# Nanobody variants against an aldo/keto reductase

A loop arginine, with several other basic residues around it, marks the site on this aldo/keto reductase that faces the binder, a 121-residue nanobody. Every structure and binding outcome described here is computed, not measured.

Target sequence: MTCPPGGSLLVAGKTVSRLGLGTMRLAGPGNWGAPPDPAAALRLLRTAVGEGGVTHIDTADAYGPHTVEELIRRALHPYGDDLLVATKVGLIRPGPGVYEPLCRPAHLRHAVEASLRRLGCERLSLCYLHRVDAAVPLGDQLGALTDLRDEGKIAHIGLSRVSVEEIDRARALTPIAAVQNPMNLAQAHDEALEHCRRAHIPYVAYRPLGKGRLIGEGLPRVLGRLLDLGPHVALIPGTTREDHLLQLVRAARAARPAPPA

Starting nanobody: QVQLQESGGGLVQAGGSLRLSCAASGTIDSDDAMGWYRQAPGKEREFVAAIFWGGITGYADSVKGRFTISRDNAKNTVYLQMNSLKPEDTAVYYCAVDRDGDFEYLEDAYWGQGTQVTVSS

Structure prediction before any mutation:
């Protein structure tokens, strides 16, 4: 029985490793275009899910754009029942270095349907609203995702980069299965962390190690402290290097060793 | 802890050229993204150009072929060569550094004070 790195957490109806993998860096510099080394990126994804025991892969249609979702399909399809592949819609890429919310209902529908094709699935297990679009009423944005859930195209809806107030407004409209916000030990606390704990909502910390990749002896302690922020916390650090991925996995297992048999 | 100082702005006739410089102080590594944004009066700040790790560059469509971004890693300095300037290029130009390397969250980037570029017809 493989010990899930970082322990286990129920997210969007699946019990997954609390150490996941963020995939934005696989698009290469500027999060723009095809992976610079596609074979290495495929090996990285396969190693994470295989040897690494990672069962939470986080992506977005904005990554590349689109090219990371395509890469994930090539690496991991057909997806096992225990693997959560989460994606995001509602943030478009007009060019390198440019990110724009676009959450009109027609766009969200087209984006979700395109993600289904790119990932090779009939239902997104977890689809985040990537960024709330201030130009569109929240009910319209979430209504579009709710309609797609009712059609069987999305199983669970999440929110990315949101405040407590936005979480509460969204929950009044539809169940929210996960919240994804920036979190690392060097920066200020996020009020949404404790709010999600009280509401029994998984909190997915992205860029949990910040800039600069920690390696070596300090890594288990840092990951342990991040996981100690709460039992509802999952981590999605990113890397492009297989050896770094395996160091993260080893450190997460050290921070949360399996109980004796 | 990154401080940015732009220079090289000014008044120029349409069709002319300017070269902007931005010197960064503090700790910068080769994976940091460096770039230029601009803000015309009454408009939102917009992307102009960026240089990412590995020397990969990106440009706004409105400036492609006219502007060239470059970086001197030894001096922690980024440059914007602006040729064939048009009156619509008139703006305050801001230097930015993103330690995450992608400019996804502009509120987390480090910003200079800006330098005025005015292009007369």
């Amino acid at each position: 029985m493989t010990c899930p790195p970082g322990g286990s957490l129920l997210v969007a109806g699946k019990t997954v490793s609390r150490l996941g993998l963020g995939t934005m860096r696989l698009a290469g510099p500027g999060n723009w275009g095809a992976p610079p080394d596609p074979a290495a990126a495929l090996r990285l994804l396969r190693t994470a899910v295989g040897e690494g025991g990672v069962t939470h892969i986080d992506t977005a249609d904005a990554y590349g754009p689109h090219t990371v979702e395509e890469l994930i399909r090539r690496a991991l399809h057909p997806y096992g029942d225990d693997l959560l592949v989460a994606t995001k819609v509602g943030l478009i890429r007009p060019g390198p270095g440019v990110y724009e919310p676009l959450c009109r209902p027609a766009h969200l529908r087209h984006a979700v349907e395109a993600s289904l094709r790119r990932l090779g699935c009939e239902r997104l297990s977890l689809c985040y609203l990537h960024r709330v679009d201030a130009a569109v009423p929240l009910g319209d944005q979430l209504g579009a995702l709710t309609d797609l859930r009712d059609e069987g195209k999305i199983a669970h809806i999440g929110l990315s980069r949101v405040s407590v107030e936005e979480i509460d407004r969204a929950r009044a409209l539809t169940p929210i299965a996960a919240v994804q916000n920036p979190m690392n030990l060097a920066q200020a606390h996020d009020e949404a962390l404790e709010h999600c704990r009280r509401a029994h909502i998984p909190y997915v910390a992205y860029r949990p190690l910040g800039k600069g990749r920690l390696i070596g002896e300090g890594l288990p302690r840092v990951l342990g402290r991040l996981l100690d922020l709460g039992p509802h916390v999952a981590l999605i650090p990113g890397t492009t290097r297989e050896d770094h991925l395996l160091q993260l996995v080893r450190a997460a297992r050290a921070a949360r060793p399996a109980p004796p048999a | 802890q990154v401080q940015l100082q732009e220079s090289g702005g000014g008044l120029v006739q349409a069709g002319g050229s300017l070269r902007l410089s931005c010197a960064a102080s503090g700790t910068i590594d080769s994976d940091d993204a460096m770039g230029w944004y601009r803000q015309a009066p009454g408009k939102e700040r917009e992307f102009v150009a960026a240089i990412f790790w590995g020397g990969i560059t990106g440009y706004a469509d409105s400036v492609k072929g006219r502007f060239t971004i470059s970086r001197d890693n030894a001096k922690n300095t980024v440059y914007l060569q602006m040729n064939s300037l048009k009156p619509e290029d008139t703006a305050v130009y801001y230097c930015a550094v993103d330690r995450d390397g992608d400019f996804e969250y502009l509120e987390d980037a480090y910003w200079g004070q800006g330098t005025q570029v005015t292009v007369s017809s």

Numbering runs sequentially along each chain and follows no antibody scheme. In the starting model, that arginine, the target's Arg207, forms salt bridges with Asp100, Asp102 and Glu104 of the binder's CDR3. Each variant carries one binder mutation and is compared with the parent, the best design up to that point.

1. Tyr105→Pro replaces a CDR3 ring that rests against the target's Arg131, Arg161 and Tyr206 and hydrogen-bonds to the last. The mutation is predicted to reduce affinity. No reliable binding pose emerges, probably because proline cannot cover the surface that tyrosine does.

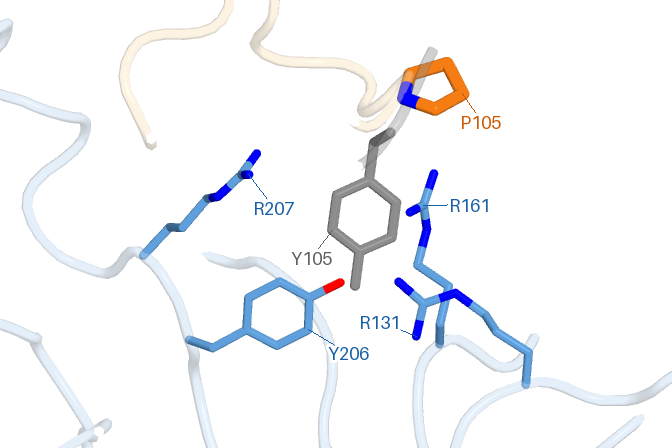
Tyr105→Pro beside the target's Arg131, Arg161, Tyr206 and Arg207, with the old side chain gray, the new one orange and target residues blue. Here and below, any dashes link polar atoms that lie close in one sampled model; a bond that most other predictions lack is treated as absent in the text.

2. Glu104→Pro alters a CDR3 residue that lies against the target's Tyr99 and pairs with its Arg207. In the model, this seems to diminish affinity sharply. The nanobody's placement becomes uncertain. Proline removes the charge and constrains the backbone, and either could be responsible.

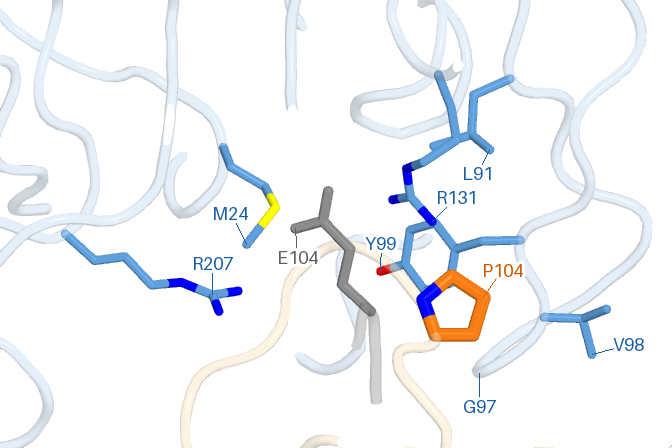
Glu104→Pro overlaid on the parent's pose, near the target's Met24, Tyr99, Arg131 and Arg207.

3. Arg99→Trp changes a CDR3 residue whose backbone hydrogen-bonds to the target's Lys211. The computed outcome is a steep decline in binding. No dependable pose is found. Tryptophan could in principle make the same backbone bond, so its rigid bulk is the likelier problem.

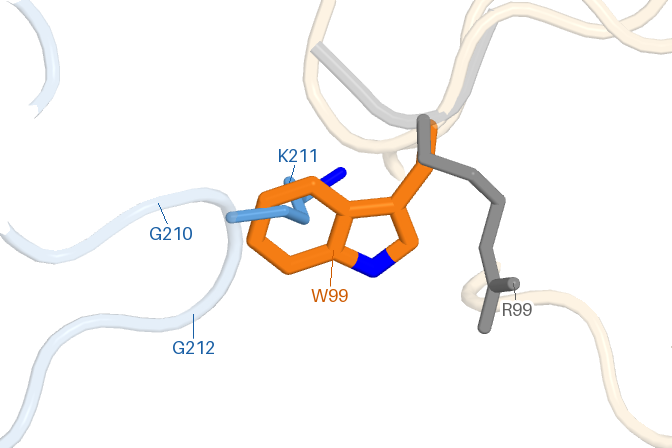
Arg99→Trp overlaid on the parent's pose, beside the target's Gly210, Lys211 and Gly212.

4. Asp108→Ser removes a CDR3 charge that only grazes the target's Arg161. Predicted binding is essentially unchanged, and the parent stays. Serine makes no lasting contact, while the binder's Phe52 picks up the target's Gly97. The aspartate appears too peripheral to matter much in this parent.

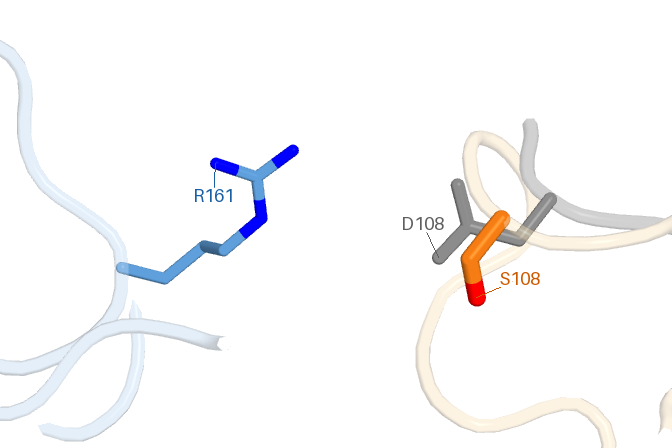
Asp108→Ser beside the target's Arg161.

5. Tyr105→Gly strips away the side chain that meets the target's Arg131, Arg161 and Tyr206. The variant is modelled as a weaker binder than the parent, with no well-defined pose. Since flexible glycine and rigid proline both lose ground, the missing tyrosine side chain is the likely common cause.

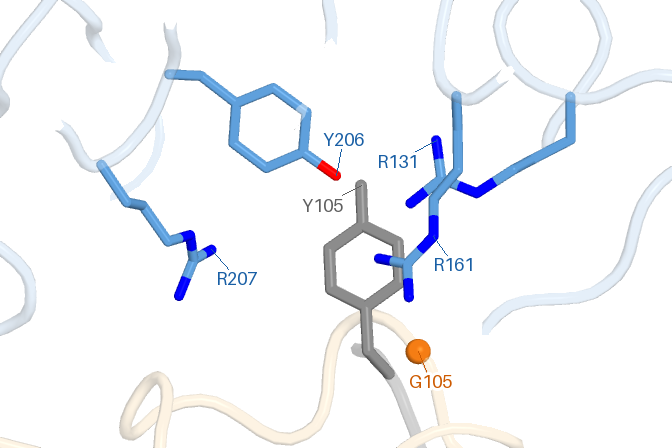
Tyr105→Gly with the target's Arg131, Arg161, Tyr206 and Arg207.

6. Ile56→Ala trims a CDR2 side chain that sits on the target's Pro29. The prediction is strongly affinity-enhancing, and this variant becomes the parent. Alanine still reaches Pro29. The binder's Phe52 gains the target's Gly97, and its Trp53 gains the target's Arg25. The binder's Asp102 trades a hydrogen bond with the target's Tyr99 for one to the target's Gly30 backbone. The smaller side chain may let the neighboring loops settle more snugly.

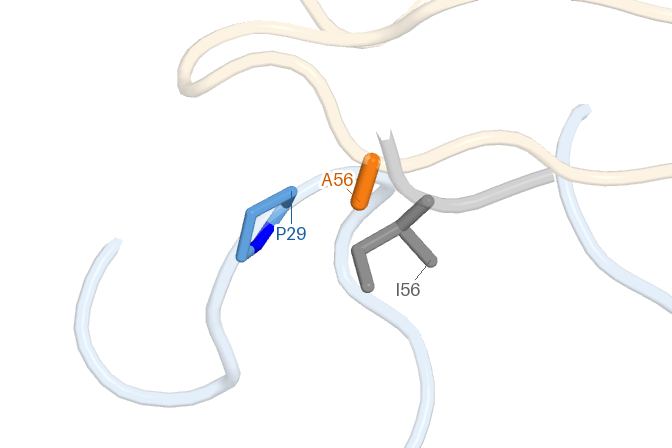
Ile56→Ala next to the target's Pro29.

7. Glu104→Asp shortens a residue that now contacts the target's Met24 and Tyr99 and makes a backbone hydrogen bond to its Arg131. Modelled affinity seems to fall steeply. The complex has no trustworthy pose. Aspartate keeps the charge, which suggests that glutamate's reach matters too.

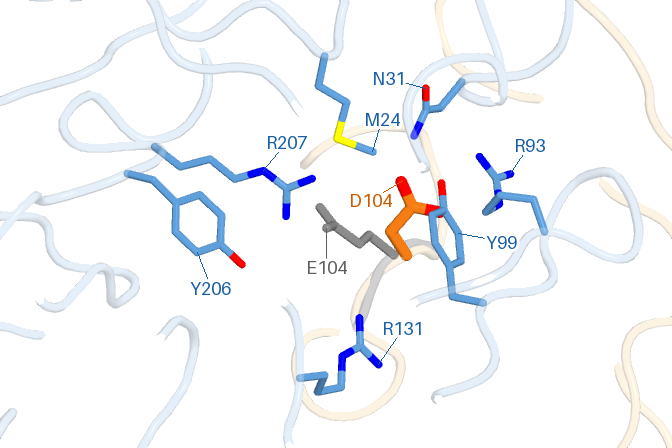
Glu104→Asp overlaid on the parent's pose, near the target's Met24, Tyr99, Arg131 and Arg207.

8. Phe103→Thr replaces a CDR3 ring that only brushes the target's Gly97 and Tyr99. The result is a large decline in predicted binding. The model cannot place the nanobody with confidence. Such light contacts do not explain the loss; the ring may instead support the shape of CDR3.

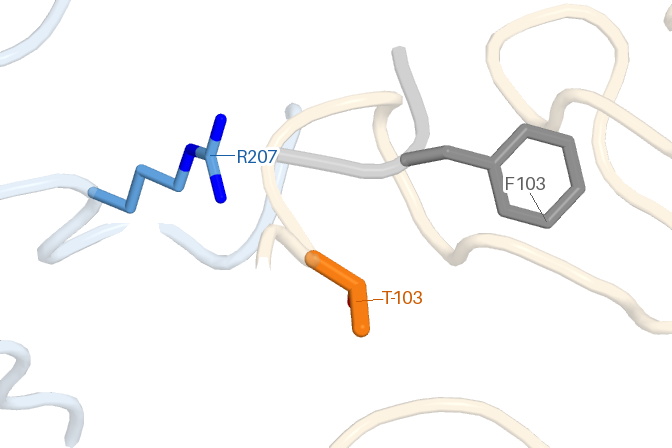
Phe103→Thr overlaid on the parent's pose, with the target's Arg207.

9. Arg99→Gln neutralizes a residue that hydrogen-bonds through its backbone to the target's Lys211 and now lies close to the target's Arg213. Computed binding improves on the parent, and the mutation is carried forward. Glutamine makes only glancing contact with Lys211. The gain probably comes from relieving repulsion between the two arginines without adding tryptophan's bulk.

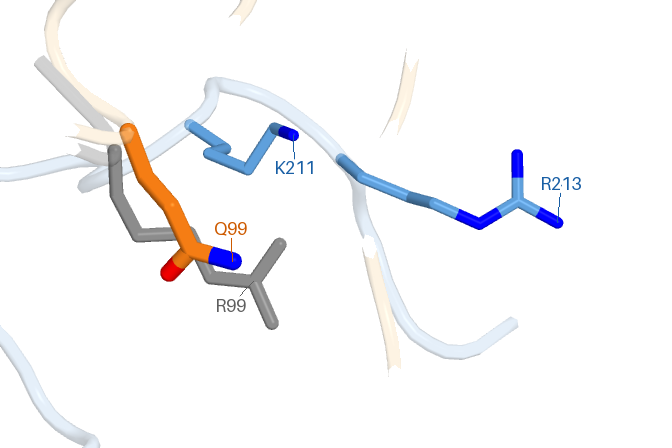
Arg99→Gln near the target's Lys211 and Arg213.

10. Glu104→Pro is tested on the updated parent, where the glutamate contacts the target's Met24 and Tyr99, hydrogen-bonds through its backbone to Arg131 and pairs with Arg207. This variant is predicted to bind far more weakly. Again no reliable pose appears. Taken with the aspartate variant, this suggests the position needs both length and negative charge.

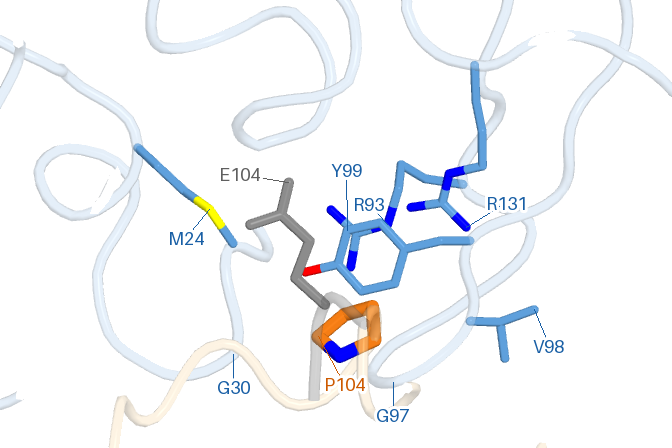
Glu104→Pro overlaid on the parent's pose, near the target's Met24, Gly30, Tyr99 and Arg131.

11. Gly55→Asp adds a charge at a CDR2 position that has no persistent contact with the target. The mutation is computed to enhance affinity and joins Ala56 and Gln99 in the parent. Aspartate makes no lasting contact either, so contacts do not explain the gain. Long-range attraction to the basic site or a steadier CDR2 turn could contribute.

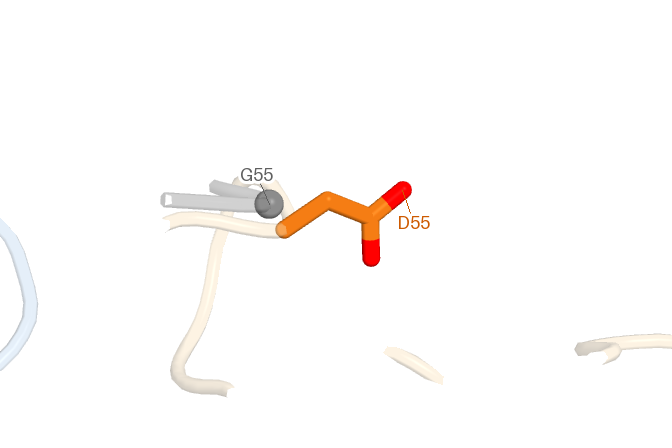
Gly55→Asp, with no target residue close enough to be drawn.

12. Asp100→Gln changes a CDR3 residue that nestles against the target's Arg207 and Lys211, hydrogen-bonds to both, and forms a salt bridge with its Arg213. This seems to cut predicted affinity severely. Glutamine is left with a backbone hydrogen bond to the target's Arg25, and the binder's Asp102 loses its bond to the target's Gly30. A longer, neutral side chain apparently cannot anchor the loop among these positive charges.

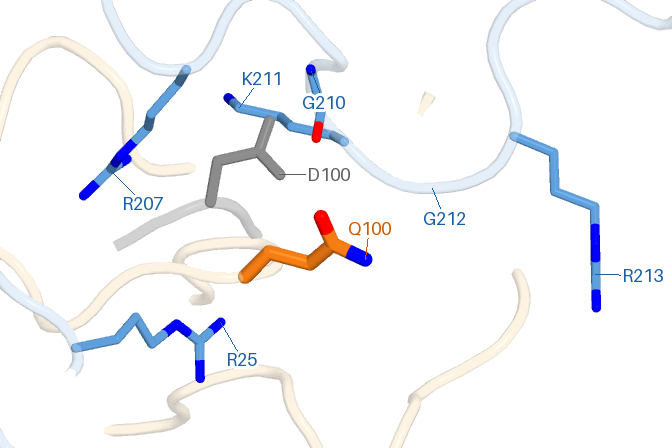
Asp100→Gln among the target's Arg25, Arg207, Lys211 and Arg213.

13. Gly101→Leu adds a side chain where CDR3 just skims the target's Arg207. Modelled binding declines sharply. Leucine does press against the target's Met24, Tyr206 and Arg207, while the binder's Asp100 gains a salt bridge to Arg207 and its Glu104 reaches the target's Leu91. These added contacts do not account for the result. The loop may need glycine's small size or backbone freedom.

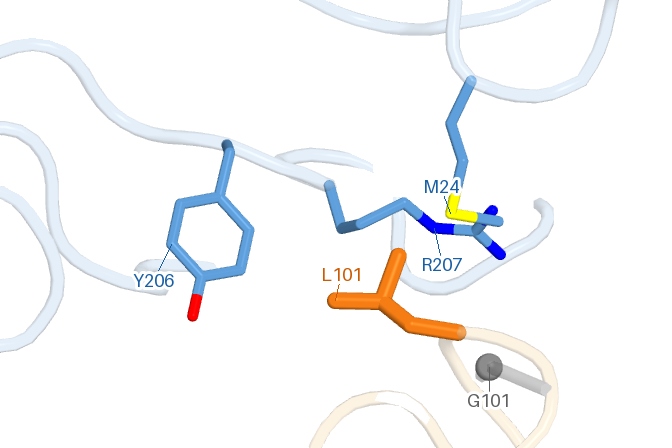
Gly101→Leu beside the target's Met24, Tyr206 and Arg207.

14. Phe103→Leu swaps the ring that lightly touches the target's Gly97 and Tyr99 for an aliphatic side chain. The prediction is a regression from the parent. Leucine keeps those faint contacts, but two hydrogen bonds disappear: binder Tyr37 to the target's Gly97 backbone, and binder Glu104 to the target's His130. This fits a supporting role for phenylalanine, which leucine may fill better than threonine does.

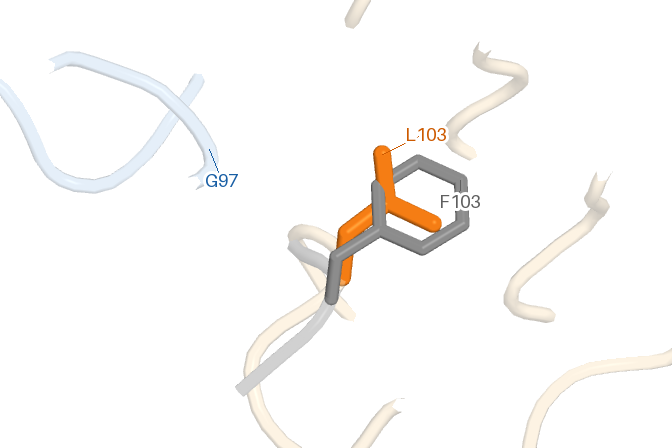
Phe103→Leu near the target's Gly97.

15. Gly58→Phe places a ring at a CDR2 position in marginal contact with the target's Pro96. The variant is modelled as neither stronger nor weaker, and the parent is retained. Phenylalanine lies against the target's Trp32 and Pro96, so there seems to be room for bulk but no clear benefit.

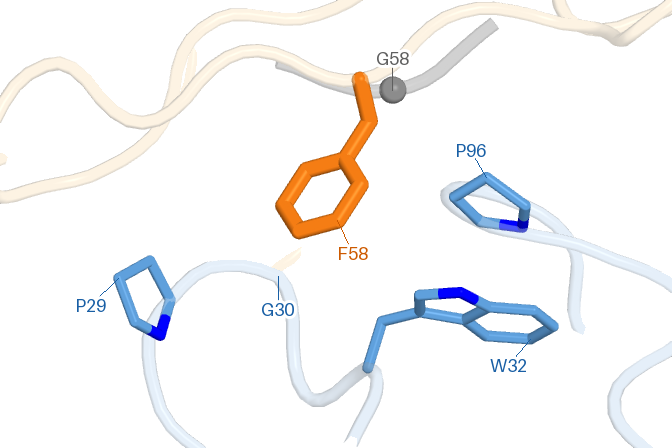
Gly58→Phe with the target's Pro29, Gly30, Trp32 and Pro96.

16. Asp102→Ser alters a CDR3 residue that rests on the target's Gly30 and hydrogen-bonds to the backbone of Gly30 and Asn31. The mutation is predicted to be roughly affinity-neutral and is not kept. Serine only grazes the target's Met24, Asn31, Gly97 and Tyr99. Meanwhile, the binder's Asp100 pairs with the target's Arg207 and its Glu104 meets the target's Leu91, which may offset the lost bonds.

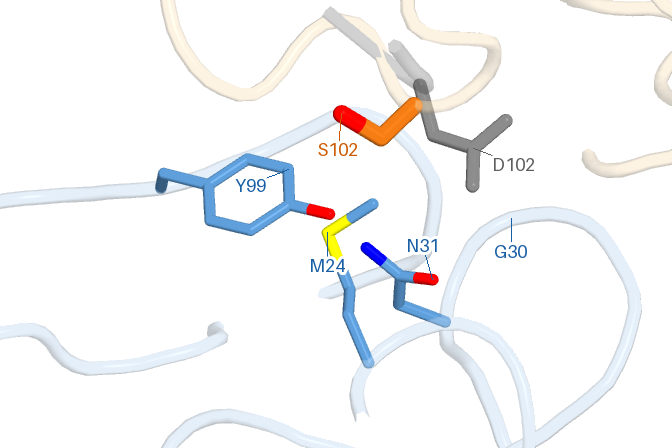
Asp102→Ser near the target's Met24, Gly30, Asn31 and Tyr99.

The best design overall is variant 11, combining Ile56→Ala, Arg99→Gln and Gly55→Asp. It is predicted to bind far better than the starting nanobody, with a confidently modelled interface.

Final nanobody: QVQLQESGGGLVQAGGSLRLSCAASGTIDSDDAMGWYRQAPGKEREFVAAIFWGDATGYADSVKGRFTISRDNAKNTVYLQMNSLKPEDTAVYYCAVDQDGDFEYLEDAYWGQGTQVTVSS

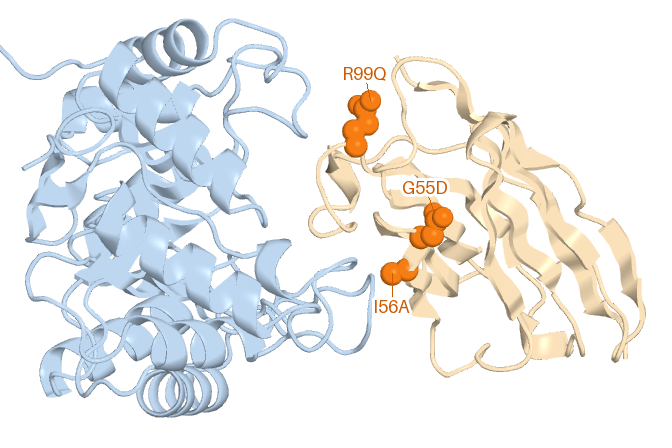
The final complex, with the target pale blue, the binder pale orange and the side chains that differ from the start as orange spheres.

## What the target wants from a binder

The predictions favor precisely placed acids facing the target's basic residues. In CDR3, Asp100 pairs with the target's Arg213, and a full-length Glu104 reaches the target's Arg207 and His130. Tyr105 supplies a broad ring against the target's Arg131, Arg161 and Tyr206. Gly101 and Phe103 are best kept, probably for loop shape, while binder positions 58, 102 and 108 each tolerate the one substitution tried.

The models also prefer a small residue at binder position 56, aspartate at 55 and a neutral, modestly sized side chain at 99. Other binder contacts are present but untested: Asp29 and Asp32 pair with the target's Lys211, Glu107 pairs with its Arg161, Phe52 and Trp53 cover its Pro29, and framework residues Tyr37 and Phe47 meet the loop around its Gly97.

The predictions argue against positive charge near the target's Arg213, bulk at binder positions 99 and 101, neutralizing Asp100, shortening Glu104, proline at 104 or 105, and removing the rings at 103 or 105.